Designing a minibinder against a bacterial putative N-acetyltransferase

The site on this target, a putative N-acetyltransferase from bacteria, poses a problem of mixed chemistry: nonpolar side chains lie among exposed backbone groups and charges of both signs. A binder must cover the nonpolar surface while compensating any polar group it strips of water. Here a 64-residue minibinder meets the site with two helices. Every effect on binding described below, like every structure, comes from computation rather than experiment.

Target sequence: MADKSVHGDAMRIDYAVEPELSADAFIDVLERSGLAERRPVGDRPRVEAMLRNAGLIVTARADGRLVGVARSITDFVYCCYLSDLAVDRALQGRGIGKELMRRTRDAMGPGTMCLLLSAPKAVSFYEQAGLTRHGQAFLFTDLD

Starting binder: MTEKERDIEITIRYYLRRIRINKELKKTTSDPERAERDIKRFQEVLKRYLKENGLDYEEVIRRH

Modelled complex:
Amino acid sequence: MADKSVHGDAMRIDYAVEPELSADAFIDVLERSGLAERRPVGDRPRVEAMLRNAGLIVTARADGRLVGVARSITDFVYCCYLSDLAVDRALQGRGIGKELMRRTRDAMGPGTMCLLLSAPKAVSFYEQAGLTRHGQAFLFTDLD
Amino acid sequence: MTEKERDIEITIRYYLRRIRINKELKKTTSDPERAERDIKRFQEVLKRYLKENGLDYEEVIRRH
């Protein structure tokens, strides 16, 4: 109760689909969230390709400032892989990440399977958000 | 046009495109009921998004 800002009003978060989100903005929010440690942010051409080839980019903005992003690979009708979910550390714990996931889900047809791979430290966040572990996922690099 | 207004417009067009694509799919798919459920879901999501942003659904549809 006492941890809201002395400055008063509840912060309004605006959500939108931003297919043309710039690499600078994406890298910046990844850095502010801590996710940059797990992404190739030093390789700008690769980040630009990631953004260009994404099927869906949902943003969260506080007074125009980008504070969260969900970037997904999807065909919109069968499968969706939520590859990057990042929320500014100063604003974590306020439901922004869960809302970004909900809006990602809402941007897909009802039967679309939405998957993500959790960082080890984020498992409890996803479980508390109501996501179910999927025991049939496999990762491969080389097949003979 | 402000950046927020542009972001809202892009988001509206995203959902309208999903609806249009599924209306076309409904004509040829072997499962038209699924396409119809997707159309209805995207219409509901768009209505909710417009309400969040103080916009009138019928006016937006007429304008697009």
């Amino acid at each position: 109760m006492a941890d809201k800002s002395v400055h008063g009003d509840a912060m309004r978060i605006d959500y939108a689909v931003e297919p043309e989100l710039s690499a600078d903005a994406f890298i910046d929010v990844l850095e502010r969230s801590g996710l940059a440690e797990r992404r190739p942010v030093g390789d700008r051409p690769r980040v630009e390709a990631m953004l260009r080839n994404a099927g869906l980019i949902v943003t969260a903005r506080a007074d125009g400032r980008l504070v969260g992003v969900a970037r997904s690979i999807t065909d919109f009708v069968y499968c969706c892989y939520l590859s990057d979910l990042a929320v500014d550390r100063a604003l974590q714990g306020r439901g922004i990440g869960k809302e970004l996931m909900r809006r990602t889900r809402d941007a897909m047809g009802p039967g679309t399977m939405c998957l993500l791979l959790s960082a080890p430290k984020a498992v409890s966040f996803y479980e508390q958000a109501g996501l179910t572990r999927h025991g049939q996922a496999f990762l491969f690099t080389d097949l003979d | 046009m402000t950046e927020k207004e542009r972001d809202i417009e892009i988001t509206i067009r995203y959902y309208l495109r999903r609806i249009r694509i599924n209306k076309e799919l409904k004509k040829t798919t072997s499962d038209p009921e699924r396409a119809e459920r997707d159309i209805k879901r995207f219409q509901e999501v768009l209505k909710r998004y417009l309400k969040e942003n103080g916009l009138d659904y019928e006016e937006v549809i007429r304008r697009h």

Each variant is made from, and compared with, the reference, meaning the best design so far. Mutations always refer to the binder.

1. Y14F and D38A alter both helices. In helix 1, Y14 lies against target V17, L56, F76 and A107 and hydrogen-bonds to the A107 backbone; in helix 2, D38 rests on target P110. After these mutations, the binder is predicted to hold the target far more tightly than the starting design does. F14 and A38 keep the packing, although the hydroxyl's bond is gone, as are contacts from binder R34 to target V77 and binder R41 to target P110. Burying less polar groups probably costs less, but the credit cannot be divided. This becomes the reference.

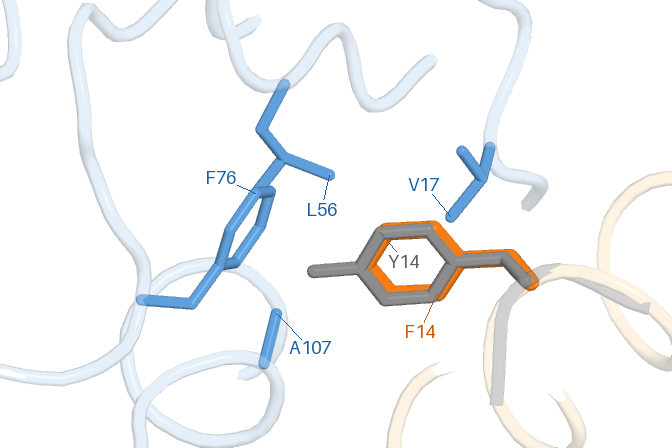
Y14F with target V17, L56, F76 and A107; in close-ups the old side chain is gray, the new one orange and target residues blue. Throughout, dashed lines are the polar contacts of just the one model drawn; some don't hold up in repeat predictions, and the text doesn't count them.

2. F42S and R48K change helix 2, where F42 covers target A107 and M108, and R48 forms a salt bridge with target D106 near the like-charged R102. The variant shows greatly reduced predicted binding. It cannot be placed reliably on the target, so its contacts are unknown. Losing the ring's packing is a plausible cause, though lysine may contribute.

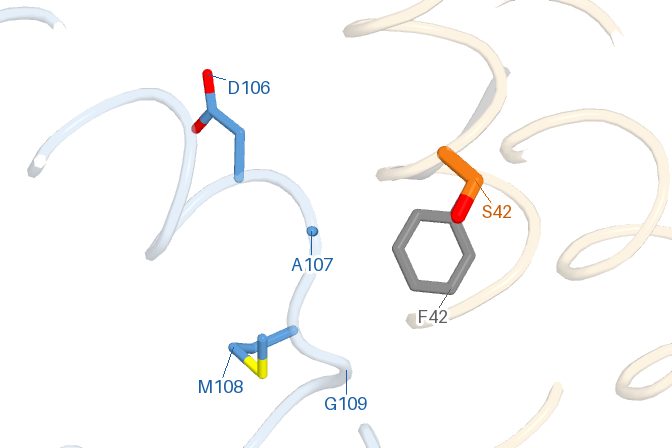
F42S, laid onto the earlier design's pose, with target D106, A107, M108 and G109.

3. D7N replaces a helix 1 aspartate that pairs with target R61 but also presses against the negative target E18. In this variant, modelled recognition of the target improves over the reference. N7 gives up the salt bridge and hydrogen-bonds to E18, suggesting that turning a repulsion into a bond outweighs the lost ion pair. D7N is carried forward.

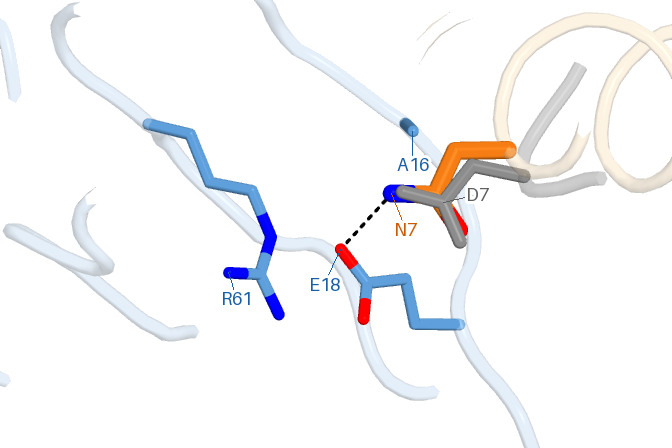
D7N with target A16, E18 and R61.

4. Y15M and R34I come together. Binder Y15 only grazes target R103, D106 and A107, while R34 leans on target P110 and bonds to its backbone. After these mutations, the binder is expected to hold on far more loosely. M15 finds no lasting partner and I34 just brushes P110. The lost bond may matter, or the tyrosine may support the interface more than its light contacts suggest.

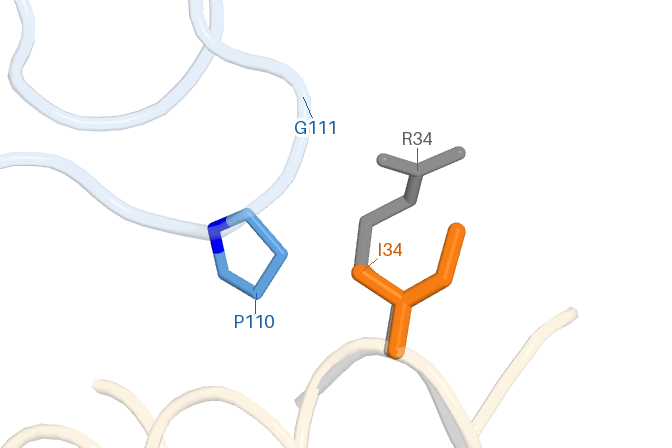
R34I with target P110 and G111.

5. T11V and Y15F each remove a hydroxyl from helix 1. T11 sits against target V17 and hydrogen-bonds to its backbone, while binder Y15 skims the target helix. The variant shows much weaker computed binding. No dependable bound arrangement emerges. Valine resembles threonine in shape but cannot bond to the target strand, a likely cost that cannot be separated from that of Y15F.

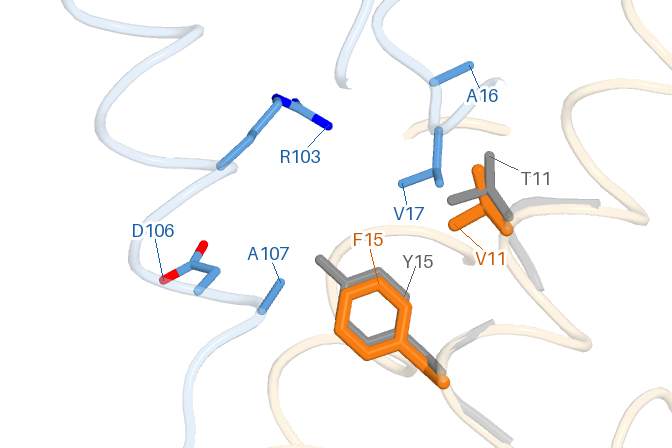
T11V and Y15F with target A16, V17, R103, D106 and A107.

6. N7D and T11V replace the side chains bonded to target E18 and the target V17 backbone, respectively. In this variant, predicted recognition is far poorer than in the reference. The binder's position is again uncertain. N7D undoes the gain of variant 3, and a second large drop involving T11V suggests that the threonine hydroxyl matters too.

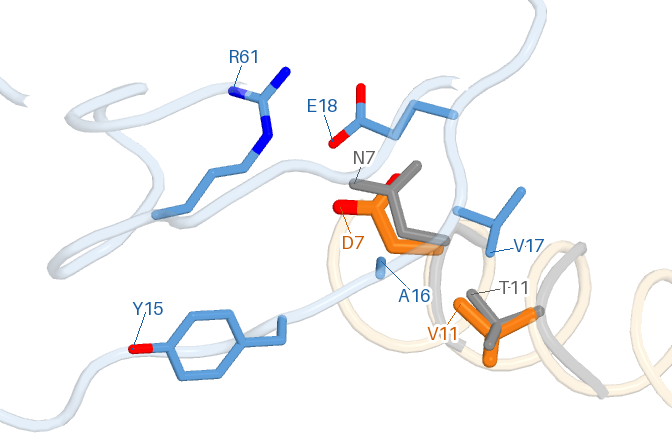
N7D and T11V, laid onto the earlier design's pose, with target Y15, A16, V17, E18 and R61.

7. T11K and F14V change the threonine bonded to target V17 and the ring nestled among target V17, L56, F76 and A107. After both mutations, the modelled hold is far looser. There is no trustworthy complex to inspect, but lysine is probably too long for the threonine's place and valine too small for the ring's.

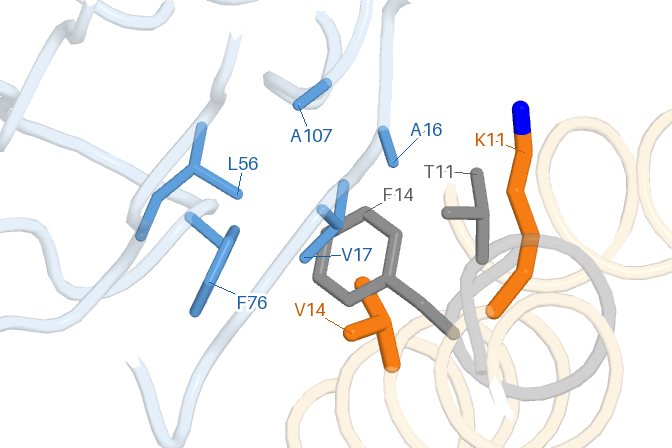
F14V and T11K with target A16, V17, L56, F76 and A107.

8. K4R and F42H affect separate patches. K4, in helix 1, lies against target D14 in a salt bridge, close to target R12; F42 covers target A107 and M108. The variant shows essentially unchanged predicted binding, and the reference stays. R4 keeps the salt bridge. H42 loses M108 but touches A107 and bonds to its backbone, which may compensate.

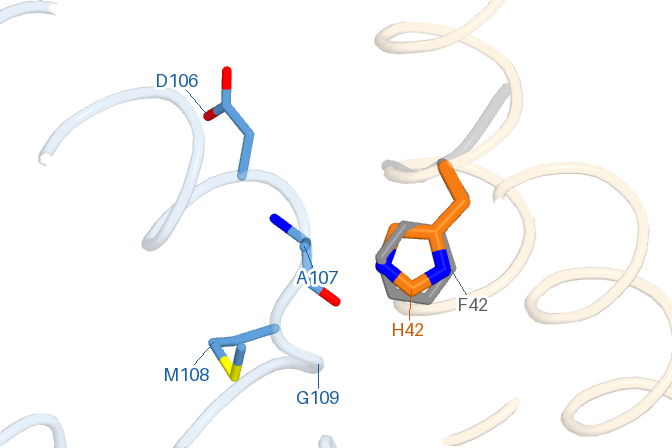
F42H with target D106, A107, M108 and G109.

9. K4R and R34E replace the lysine paired with target D14 and the arginine bonded to the target P110 backbone. Here computed recognition about equals that of the reference, so neither is kept. R4 still pairs with D14, and E34 scarcely reaches P110. Binder Y15 and R41 gain contact with target A107 and P110, respectively, perhaps offsetting a bond of modest value.

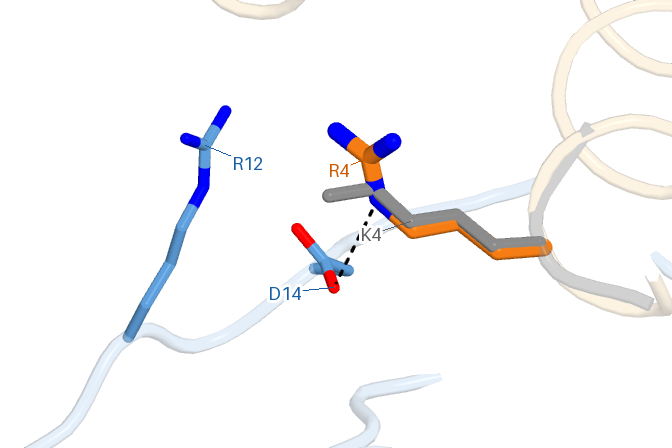
K4R with target R12 and D14.

10. R34M and R41H remove helix 2 arginines that bond to the target backbone at P110 and M108, respectively. Afterward, the binder is predicted to hold on about as tightly as the reference, which stands. M34 makes no persistent contact. H41 bonds to the backbone of target D106 and M108 and rests against D106, while binder Y15 and F42 gain target A107 and G109, respectively. Gains and losses may cancel, or both may be small.

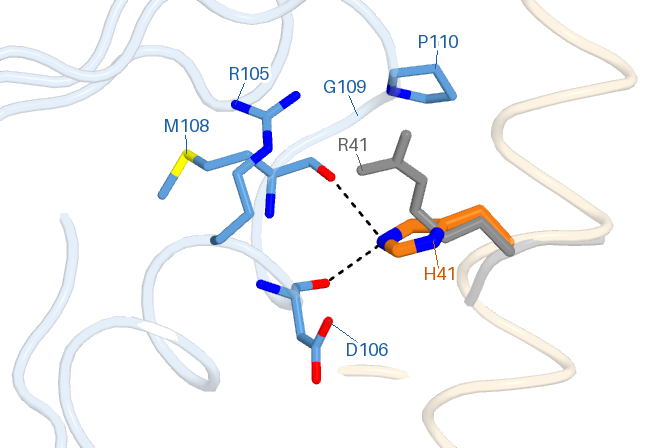
R41H with target R105, D106, M108, G109 and P110.

11. K4R alone replaces the lysine between target D14 and R12. The variant shows much the same modelled binding and is not adopted. Arginine keeps both the attraction to D14 and the proximity to the positive R12, so the charge balance probably changes little.

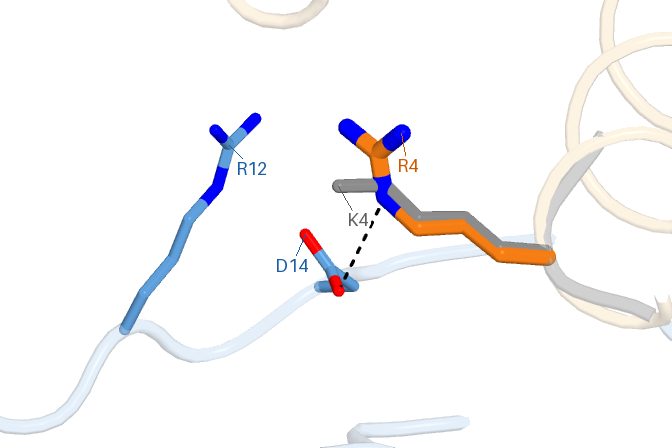
K4R with target R12 and D14.

12. I10S and R41H change a helix 1 isoleucine resting on target P19 and the arginine bonded to target M108. In this variant, predicted recognition improves over the reference. S10 trades the proline contact for a hydrogen bond to the target V17 backbone, and binder E3 no longer sits near target E18. H41 and binder Y15 and F42 make the contacts seen in variant 10. That neutral result hints that serine contributes, but neither mutation is tested alone. Both are carried forward.

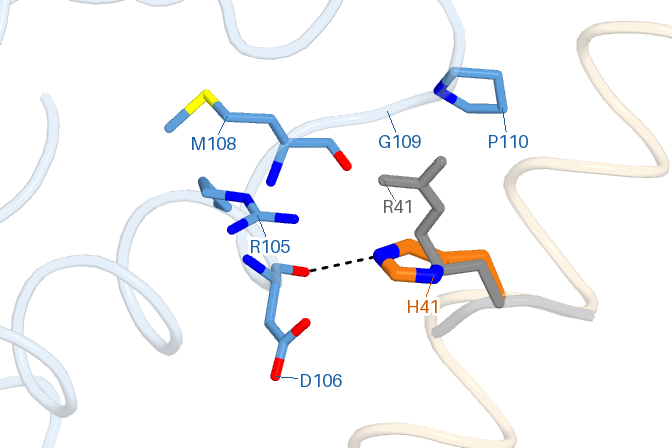
R41H with target R105, D106, M108, G109 and P110.

13. T11E and R48H replace the threonine bonded to target V17 and the arginine paired with target D106. After these mutations, the expected hold is far looser. E11 touches target A16 and V17 and retains a backbone bond, but H48 has no stable partner, and binder Y49 loses its bond to the backbone of target Y15. The missing salt bridge, a larger charged group against the strand, or both could be responsible.

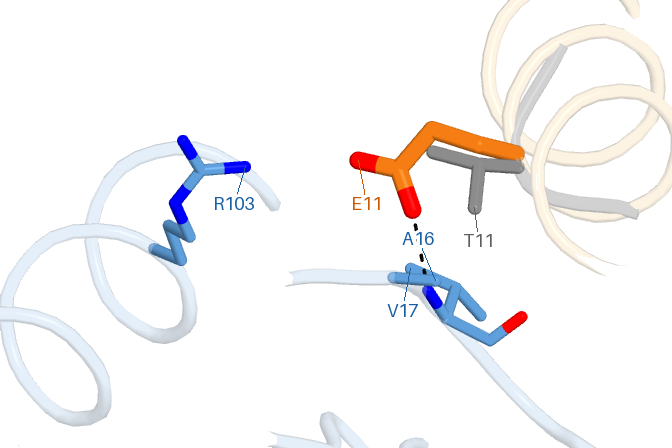
T11E with target A16, V17 and R103.

14. R18M replaces a helix 1 arginine lying against target F76. The variant shows reduced predicted binding. M18 touches F76 too, so the contacts do not explain the drop. One possibility is a lost attraction between the positive charge and the aromatic ring.

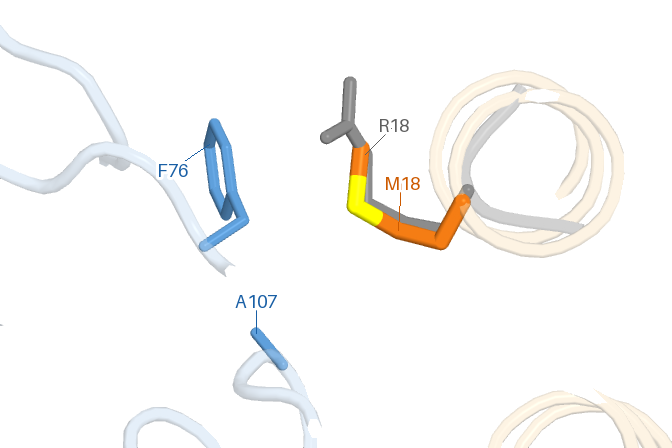
R18M with target F76 and A107.

15. R34H and F42I alter helix 2, where R34 now only brushes target V77 and P110, and F42 spans target A107, M108 and G109. In this variant, computed recognition is poorer than in the reference. H34 bonds to the P110 backbone, but I42 reaches only A107. A branched side chain may cover this loop less well than a flat ring, although the two mutations are not separated.

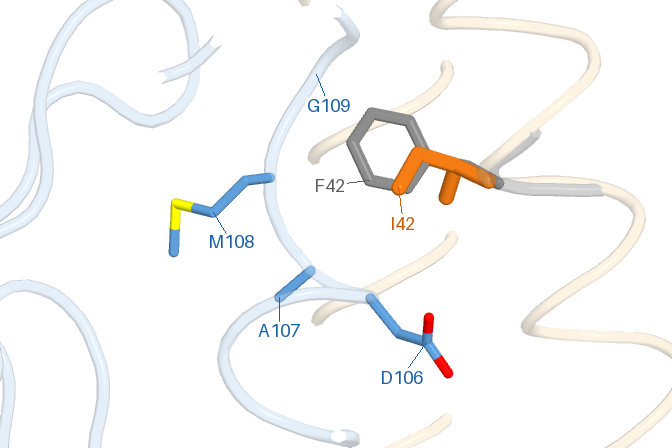
F42I with target D106, A107, M108 and G109.

16. N7Y replaces the asparagine hydrogen-bonded to target E18. After this mutation, the binder is predicted to hold on about as tightly as the reference, which is retained. Y7 lies against target E18 and R61 and bonds to R61, while binder E3 loses its salt bridge to R61. The exchange appears roughly even.

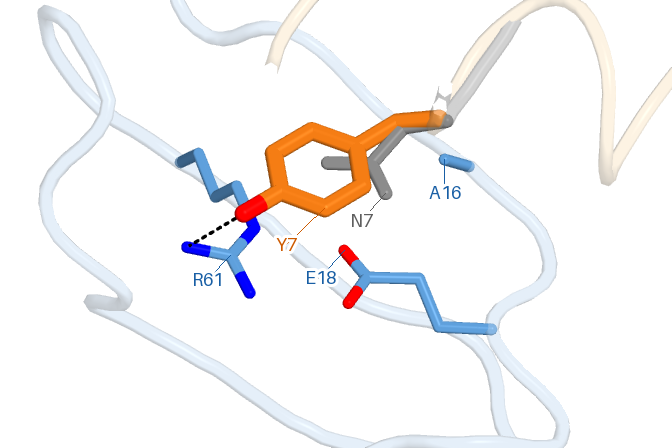
N7Y with target A16, E18 and R61.

The best design overall is variant 12, carrying D7N, I10S, Y14F, D38A and R41H. Its interface is modelled with confidence, and its predicted binding is far better than that of the starting design.

Final binder: MTEKERNIESTIRFYLRRIRINKELKKTTSDPERAERAIKHFQEVLKRYLKENGLDYEEVIRRH

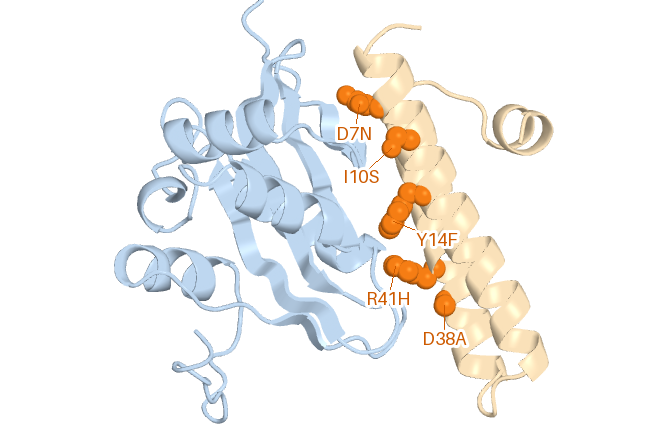
The final complex, with the target pale blue, the binder pale orange and side chains that differ from the start as orange spheres.

On the nonpolar surface, the predictions favor phenylalanine at binder position 14 against target V17, L56, F76 and A107, together with alanine at binder 38 against target P110. They also favor a flat ring at binder 42 over target A107, and arginine over methionine at binder 18 beside target F76.

Along the exposed target backbone, they favor compact hydrogen-bonding side chains: binder S10 and T11 at target V17, and binder H41 at target D106 and M108. Binder position 7 does better uncharged beside target E18, position 4 accepts lysine or arginine opposite target D14, and position 34 appears fairly tolerant.

The clearest thing to avoid is aspartate at binder position 7. The predictions also caution against replacing binder T11, Y15 or R48, or removing the rings at 14 and 42, though that evidence comes only from paired mutations.